Mutating an antibody Fv against a DUF2249 domain-containing protein

The starting design is an antibody Fv whose heavy and light variable domains sit together on a largely helical surface of a DUF2249 domain-containing protein from Ignavibacteriota. All structures and outcomes here are computed predictions, with no measured affinities behind them.

Target sequence: MTFTAPEWVKENKTAFEYDAQLDLMKGIHPLNFVLSKMEELQSDEIFVLKTGFVPQPLIDKMNELGYQTFTEVVSTSLFHTYIKK

Starting design: VH: EVQLQESGPSLVKPSQTLSLTCSVTGDSSRRIIWSWIRKFPGNKLEYMGYIFNNGSATYHPSLKSRISITRDTSKNQYYLQLNSVTTEDTATYYCASFTGDVWGAGTTVTVSS VL: DIVLTQSPATLSVTPGDSVSLSCRASQSISDQLHWYQQKSHESPRLLIKYASELMSGIPSRFSGSGSGTDFTLSINSVETEDFGMYFCQQVPGEIFTFGGGTKLEIK

Here is the predicted structure of the unmutated complex.
Amino acid sequence: MTFTAPEWVKENKTAFEYDAQLDLMKGIHPLNFVLSKMEELQSDEIFVLKTGFVPQPLIDKMNELGYQTFTEVVSTSLFHTYIKK
Amino acid sequence: EVQLQESGPSLVKPSQTLSLTCSVTGDSSRRIIWSWIRKFPGNKLEYMGYIFNNGSATYHPSLKSRISITRDTSKNQYYLQLNSVTTEDTATYYCASFTGDVWGAGTTVTVSS
Amino acid sequence: DIVLTQSPATLSVTPGDSVSLSCRASQSISDQLHWYQQKSHESPRLLIKYASELMSGIPSRFSGSGSGTDFTLSINSVETEDFGMYFCQQVPGEIFTFGGGTKLEIK
């Protein structure tokens, strides 16, 4: 088993979800929205980003800023990235 | 709640460096990104840049060669430096939360010889 | 680069009129647009976030609509305290853009 969700994924409340698939197809990158929404979250809340591919540059940026992340493979073309403070 | 207050000189001579301080008070523990914005005479707004608590900053491309945003997290203060100012830098300078829901009162800076 | 074009530049109205202010983006920004009010001698005040989400404490006569490139701020029955500048802003991130503003003034 190569994927084990951290406990906070199960324990913390999801406060916001953003399906970025259509925006990404239009060339609209989700970083601005994610940064703004993360500023609105409580420390015990989760933001969920939904994409059609692993959004590695965004994940790297979130980790650099000190946010915690976990990416779930839902299907071959659907990924959920959980982000917390 | 969070309150922001700008401080610094009201008059700076051309070619000098403009230095301003944003002091953050109240409960700011959830916020990690702080912004500098200015308003020119004529009511035009310019977003100058923002800084994360970890010191990483992002700047407006037109200012990138002469702007610096820094912080002192122990004092909960954020600093703007703008080098080589001209009269075109005359503006009211604001600090604000990244989400734009909290703003300082602003400080008017005149660049004049 | 994204340019936000606000129109009209000035809008003269009588209290009680209903008005609409326009902000148009040079390319699609989805719903990633904020609206601010700035009255004389005050700091900007966030009215509406993400095109249509009214901020707590803002009177219900204010509303926002639009997505993509065309956005509207509506004020139903303007009150005397509503006169001032109105700005649209693309949600900050890698690109930083404010519109040029619309001045709402008494006729």
């Amino acid at each position: 088993m190569t994927f084990t969700a951290p406990e906070w994924v199960k324990e913390n409340k999801t406060a916001f979800e953003y399906d970025a698939q259509l925006d990404l197809m239009k060339g609209i990158h989700p970083l601005n929205f994610v940064l703004s929404k993360m500023e609105e979250l409580q420390s015990d809340e989760i933001f969920v980003l939904k994409t059609g591919f692993v959004p590695q540059p965004l994940i790297d940026k979130m980790n650099e800023l000190g946010y915690q992340t976990f990416t779930e493979v839902v299907s071959t073309s659907l990924f959920h990235t959980y982000i917390k403070k | 709640e969070v309150q922001l207050q700008e401080s610094g000189p009201s008059l700076v001579k051309p070619s000098q460096t403009l230095s301003l301080t944003c002091s953050v008070t109240g409960d700011s523990s959830r916020r990690i990104i702080w912004s500098w914005i200015r308003k020119f005479p004529g009511n035009k707004l310019e977003y100058m840049g923002y800084i994360f608590n970890n010191g990483s900053a992002t700047y407006h491309p037109s200012l990138k060669s002469r702007i610096s945003i820094t912080r002192d997290t122990s004092k909960n203060q954020y600093y703007l430096q703008l080098n080589s100012v001209t009269t075109e830098d005359t503006a009211t300078y604001y600090c604000a939360s990244f989400t734009g829901d909290v703003w300082g009162a602003g400080t008017t800076v005149t660049v004049s010889s | 680069d994204i340019v936000l074009t606000q129109s009209p530049a000035t809008l003269s109205v009588t209290p009680g009129d209903s008005v609409s202010l326009s902000c148009r983006a040079s390319q699609s920004i989805s719903d990633q647009l904020h609206w601010y009010q700035q009255k004389s001698h005050e700091s900007p005040r966030l009215l509406i976030k993400y095109a249509s989400e009214l901020m707590s404490g803002i009177p219900s006569r204010f509303s926002g609509s639009g997505s993509g490139t065309d956005f509207t701020l509506s004020i139903n029955s303007v009150e005397t305290e509503d006169f001032g500048m109105y700005f649209c802003q693309q949600v900050p991130g890698e690109i930083f853009t404010f519109g040029g503003g619309t001045k709402l003034e008494i006729k």

Numbering runs sequentially along each chain, and antibody residues are labelled heavy or light. Heavy I33, F52, F98 and T99 cover a patch formed by target L35, S36, E39 and L65, while heavy I32 rests on target Y67. Light Q32 and Y50 lie against target F33, light K49 and Y50 engage target E40, and light CDR3 hydrogen-bonds to target N32. Each variant is made from, and compared with, the best design so far, called the incumbent.

Heavy I33->R/light G93->R is predicted to be severely damaging. The isoleucine in heavy CDR1 packs against target L35 and E39, and the glycine in light CDR3 just brushes target N32. The variant has no reliable pose. Long, charged side chains may fit poorly at either site, but their effects cannot be separated here.

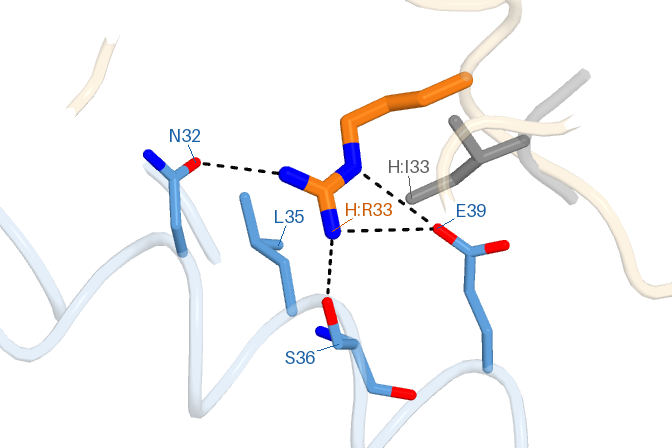
Heavy I33->R near target N32, L35, S36 and E39, with the old side chain gray, the new one orange and target residues blue. Only one of the repeated predictions is pictured each time, with dashes for its possible hydrogen bonds; the text counts only contacts that most of the models share.

With light Y50->F/V91->H, the modelled interface improves. Phenylalanine in CDR2 keeps the packing on target F33 and K37 but lacks the hydroxyl that bonded to target E40. Histidine in CDR3 preserves valine's backbone hydrogen bond and packing with target N32, and its larger, polar ring also reaches target F33 and bonds to target S36. Both mutations enter the new incumbent.

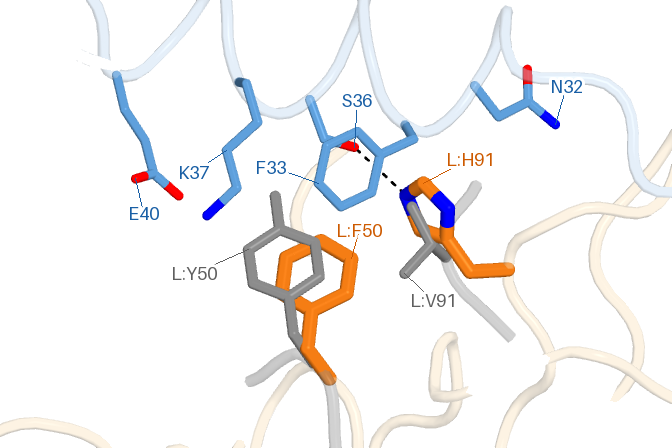
Light Y50->F/V91->H with target N32, F33, S36, K37 and E40.

Light K49->Y makes the modelled interface deteriorate sharply. This framework lysine forms a salt bridge with target E40, and with tyrosine in its place no dependable pose emerges. Losing the charge pair is a plausible cause, although the ring's bulk may also matter.

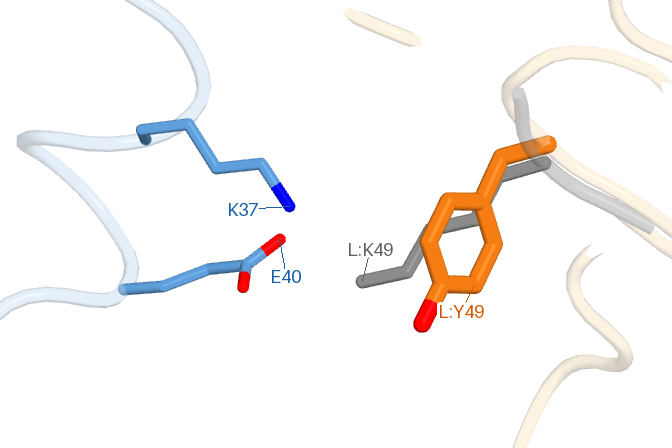
Light K49->Y, laid onto the earlier design's pose, beside target K37 and E40.

Light I29->F is predicted to be highly damaging. The CDR1 isoleucine only grazes target I28, yet the variant cannot be placed with confidence. So slight a contact does not explain the result; perhaps the ring disturbs the loop's own packing.

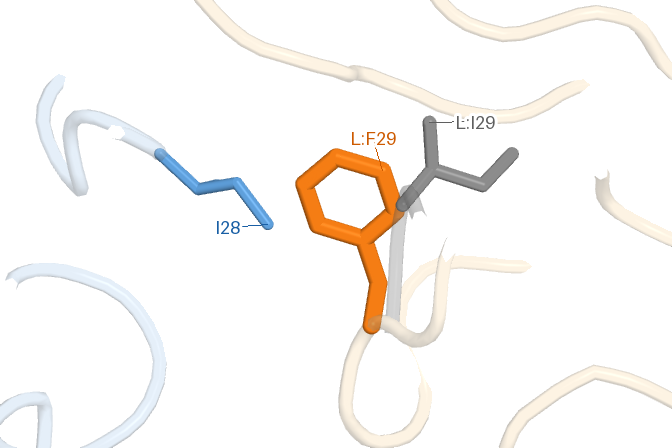
Light I29->F near target I28.

Heavy R30->S/light Q32->R is predicted to be tolerated, with no clear gain or loss. In heavy CDR1, an arginine that only skims the target here gives way to a serine whose backbone bonds to target K85. The new light CDR1 arginine still packs on target F33, and adds a hydrogen bond to target Y18 and a salt bridge to target D23. However, light H91 loses target F33 and light P92 loses target I28, which may offset the gains. The incumbent stays.

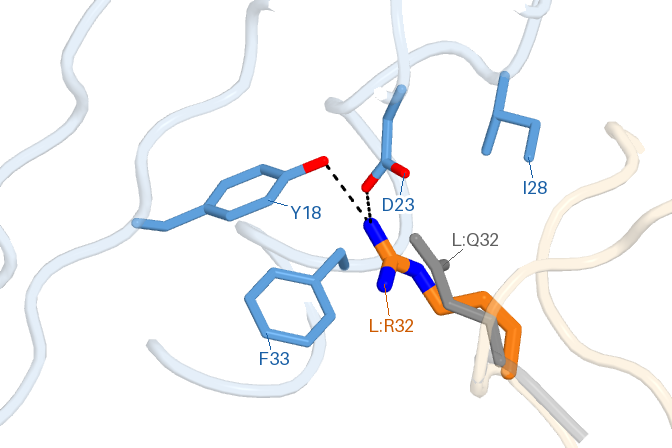
Light Q32->R with target Y18, D23, I28 and F33.

The modelled interface deteriorates greatly under heavy I33->T/F52->L/S56->P. In the incumbent, heavy I33 and the CDR2 residue F52 both pack on target L35, with the phenylalanine also covering target K61 and L65, while heavy S56 is marginal. No trustworthy pose remains. Shrinking both hydrophobic side chains could uncover the patch, and proline could distort the loop.

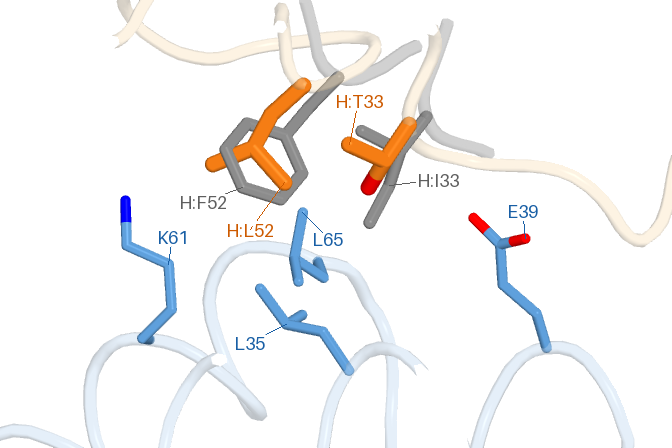
Heavy F52->L and I33->T with target L35, E39, K61 and L65.

Heavy I32->V is predicted to be damaging. Valine keeps the backbone hydrogen bond from CDR1 to target E39 but loses isoleucine's packing on target L65 and Y67. Being one carbon shorter, it apparently cannot reach this hydrophobic surface.

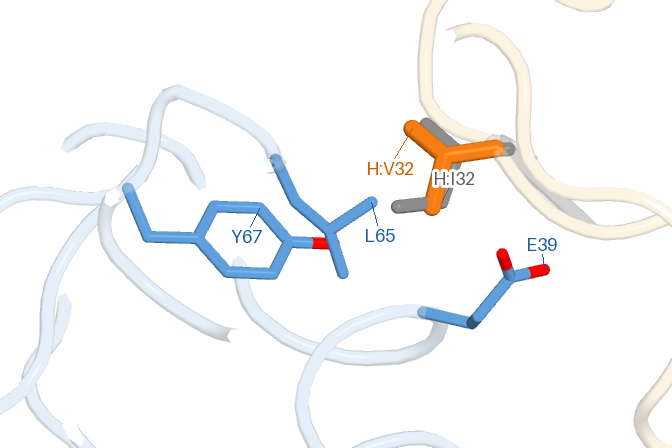
Heavy I32->V with target E39, L65 and Y67.

The reversion light F50->Y is predicted to be advantageous, and it becomes the incumbent. Both rings pack on target F33 and K37, so the contacts do not explain the gain, though a hydroxyl may suit the neighbourhood of target E40. The design now differs from the start only by light V91->H, which identifies histidine as the helpful member of the earlier pair.

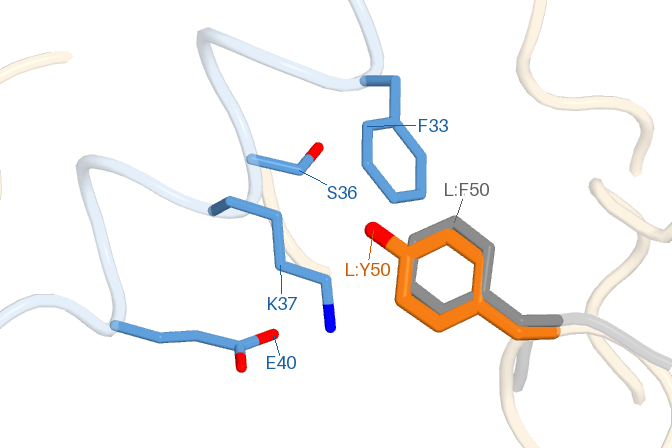
Light F50->Y with target F33, S36, K37 and E40.

Heavy I32->R/S56->T/light F96->S is predicted to be very damaging. It replaces the isoleucine lying on target L65 and Y67, alters a serine at the rim near target K61, and removes the light CDR3 ring that packs on target N32. The pose becomes uncertain. Two nonpolar side chains turn polar at once, and either change could be responsible.

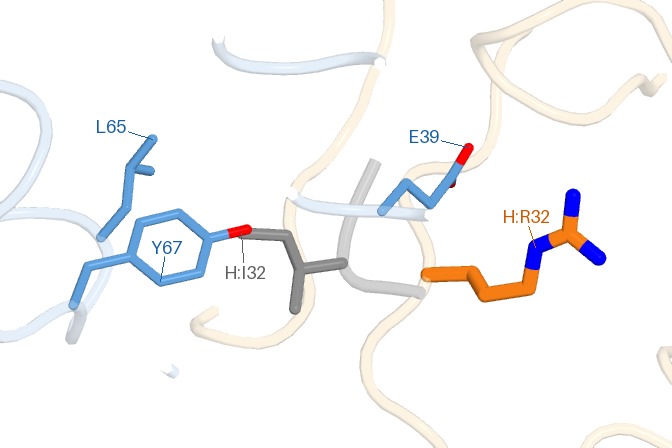
Heavy I32->R with target E39, L65 and Y67.

For heavy R30->W/S56->A, the modelled interface deteriorates markedly. In the incumbent, the arginine now donates a hydrogen bond to the backbone of target E39. Tryptophan packs on that residue instead and retains the backbone bond to target K85, while alanine loses serine's faint contact with target K61. Heavy T99 slips off target E39, although light H91 gains a bond to the backbone of target N32. Since serine at heavy 30 was accepted in another pair, tryptophan's bulk may matter more than arginine's absence.

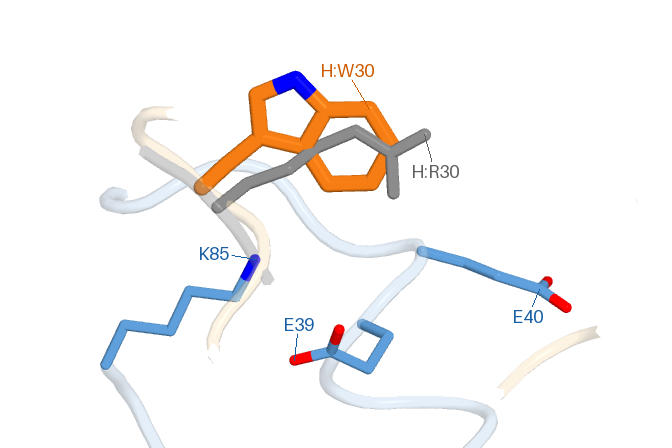
Heavy R30->W with target E39, E40 and K85.

Heavy I32->L is predicted to be tolerated, leaving the incumbent in place. Leucine keeps the backbone bond to target E39 and the packing on target Y67, though it gives up target L65. Nearby, heavy F98 takes over from heavy T99 against target E39, and heavy F52 leaves target K61. The contrast with valine suggests that reaching target Y67 is what counts at this position.

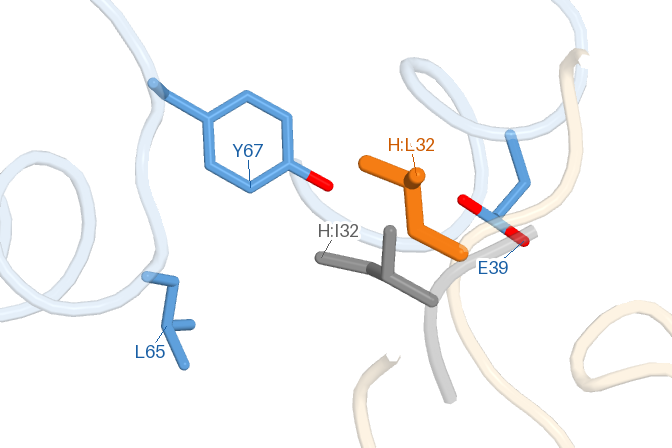
Heavy I32->L with target E39, L65 and Y67.

Heavy F52->Q/light S28->M is predicted to be strongly damaging. Of phenylalanine's partners, target L35, K61 and L65, glutamine retains only L65, and heavy I33 also stops packing on target E39. Methionine in light CDR1 packs on target K26, which serine hardly reached. A polar amide is probably a poor cover for the target's leucines, though the methionine may share the blame.

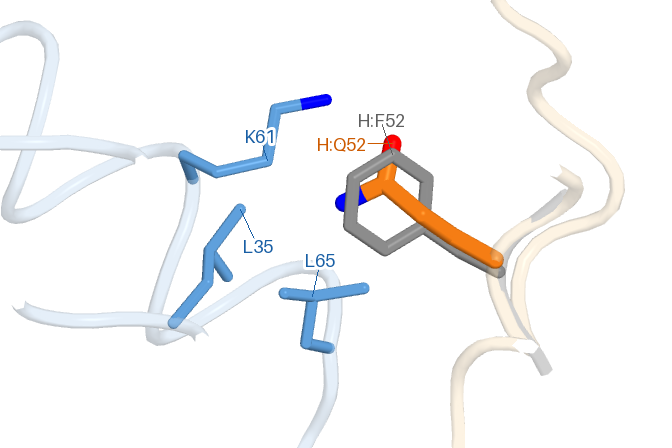
Heavy F52->Q with target L35, K61 and L65.

With heavy I33->M/N54->L/F98->Y, the modelled interface deteriorates severely. The incumbent's heavy I33 and CDR3 residue F98 meet over target L35, and heavy N54 in CDR2 hydrogen-bonds to target E64. The variant yields no credible pose. Leucine cannot make that bond, and methionine or the added hydroxyl might crowd the central patch.

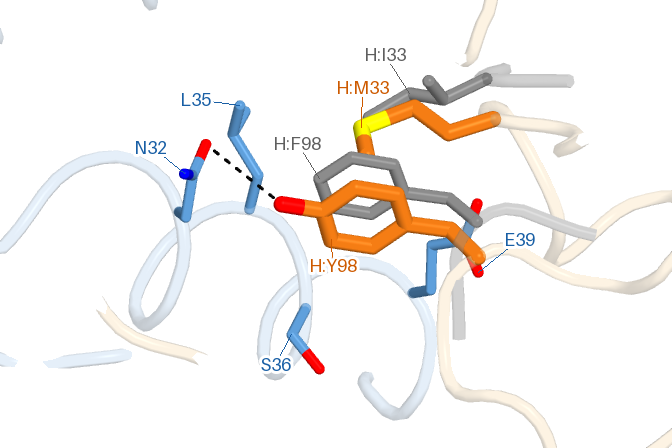
Heavy F98->Y and I33->M with target N32, L35, S36 and E39.

Heavy F52->L/light S28->A is predicted to be heavily damaging. Leucine packs on target L65 but loses target L35 and K61, whereas alanine merely gives up a glancing contact with target K26. The heavy mutation is the likelier cause, which would mean that position 52 needs the ring's breadth as well as its hydrophobicity.

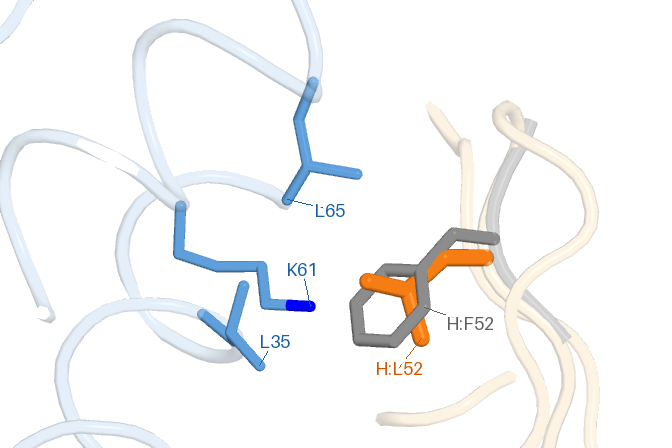
Heavy F52->L with target L35, K61 and L65.

Heavy I32->Y/light I29->V/H91->L is predicted to be advantageous. Tyrosine keeps the backbone bond to target E39 and the packing on target Y67, and trades target L65 for the side chain of target K85. Valine, like isoleucine, just grazes target I28. Leucine retains the backbone bond to target N32 but loses histidine's packing and its bond to target S36. Elsewhere, light Q32 bonds to target Y18, heavy F98 gains target E39, heavy F52 leaves target K61, and heavy N54 shifts its bond to the backbone of target E64. The tyrosine's longer reach is an appealing explanation, but it is not tested alone. All three mutations are carried forward.

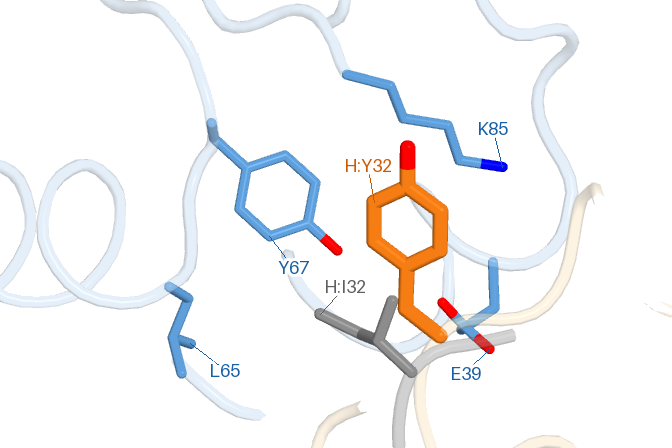
Heavy I32->Y with target E39, L65, Y67 and K85.

Light L91->V is predicted to be tolerated. Valine makes the same backbone bond to target N32 and adds packing there without a clear benefit. The position seems indifferent between these aliphatic side chains, and the incumbent keeps leucine.

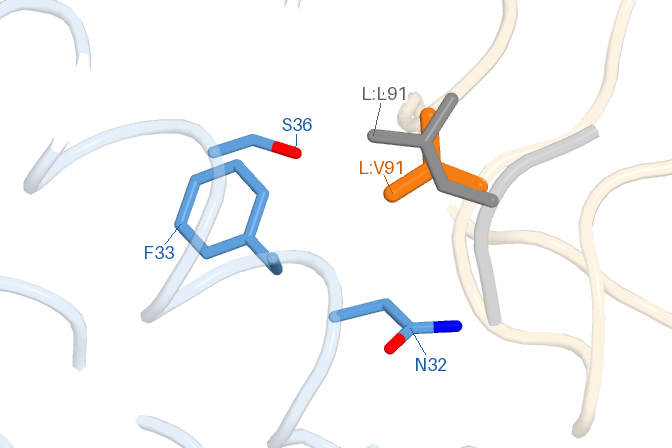
Light L91->V with target N32, F33 and S36.

Heavy R30->D/F52->L/N54->D makes the modelled interface deteriorate steeply. Aspartate at heavy 30 keeps the backbone bond to target K85 but loses arginine's bond to target E39, and leucine again fails to reach target L35. Aspartate at heavy 54 forms a salt bridge with target K61 and packs on target L65, but puts a negative charge beside target E64, to which asparagine had bonded. Heavy N53 and S56 gain hydrogen bonds, while heavy Y32 leaves target K85 and heavy I33 loses its backbone bond to target E39. Lost packing and charge repulsion may together outweigh the new polar contacts.

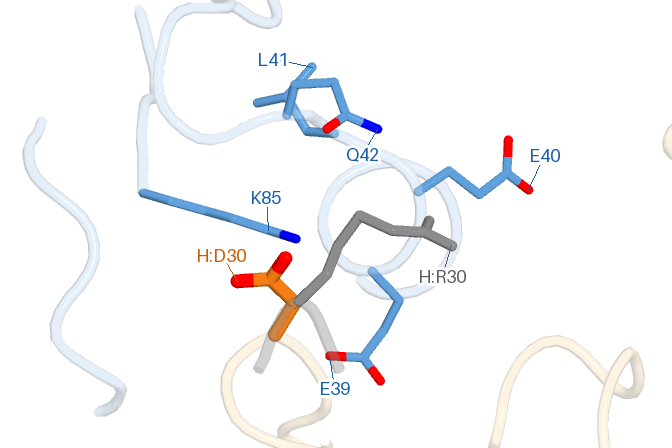
Heavy R30->D with target E39, E40, L41, Q42 and K85.

Heavy I33->R, made on its own, is predicted to be severely damaging. Isoleucine packs on target L35 and E39 and bonds to E39 through its backbone, whereas arginine leaves no reliable pose. Despite the nearby glutamate, this site appears to need a compact hydrophobic side chain more than a complementary charge.

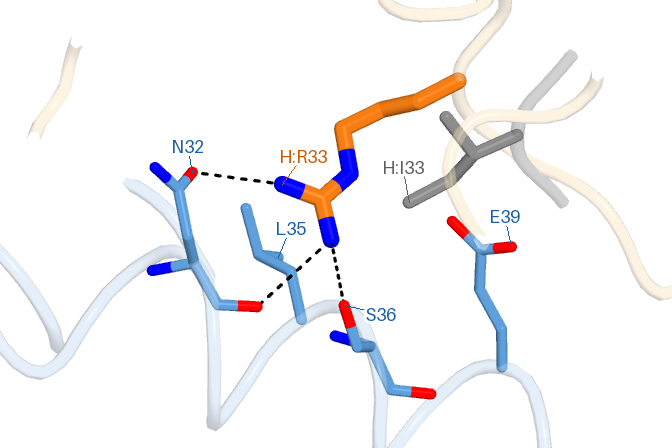
Heavy I33->R with target N32, L35, S36 and E39.

The best design overall therefore carries heavy I32->Y and light I29->V/V91->L relative to the start. It is predicted to be far better than the starting design, and its interface is modelled with confidence.

Final design: VH: EVQLQESGPSLVKPSQTLSLTCSVTGDSSRRYIWSWIRKFPGNKLEYMGYIFNNGSATYHPSLKSRISITRDTSKNQYYLQLNSVTTEDTATYYCASFTGDVWGAGTTVTVSS VL: DIVLTQSPATLSVTPGDSVSLSCRASQSVSDQLHWYQQKSHESPRLLIKYASELMSGIPSRFSGSGSGTDFTLSINSVETEDFGMYFCQQLPGEIFTFGGGTKLEIK

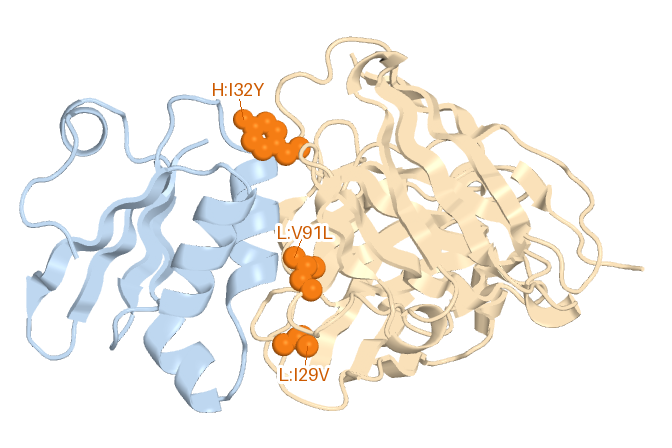
The whole final complex, with the target pale blue, the binder pale orange and the side chains that differ from the start as orange spheres.

Against this target, the predictions favor close hydrophobic cover of target L35 and L65, supplied by isoleucine at heavy 33 and phenylalanine at heavy 52 and 98, although the phenylalanines are changed only alongside other residues. Heavy 32 needs a side chain long enough to reach target Y67, with tyrosine in the best design. Around that core, the predictions favor lysine at light 49 opposite target E40, tyrosine at light 50 over target F33 and K37, and backbone hydrogen bonds from heavy CDR1 to target E39 and from light CDR3 to target N32. Light 91 is permissive, accepting histidine, leucine or valine. The clearest things to avoid are arginine at heavy 33, valine at heavy 32, tyrosine at light 49 and phenylalanine at light 29. Smaller or polar residues at heavy 52, tryptophan at heavy 30 and an acidic residue beside target E64 are also suspect, and a new salt bridge at the rim is no guarantee of a better predicted interface.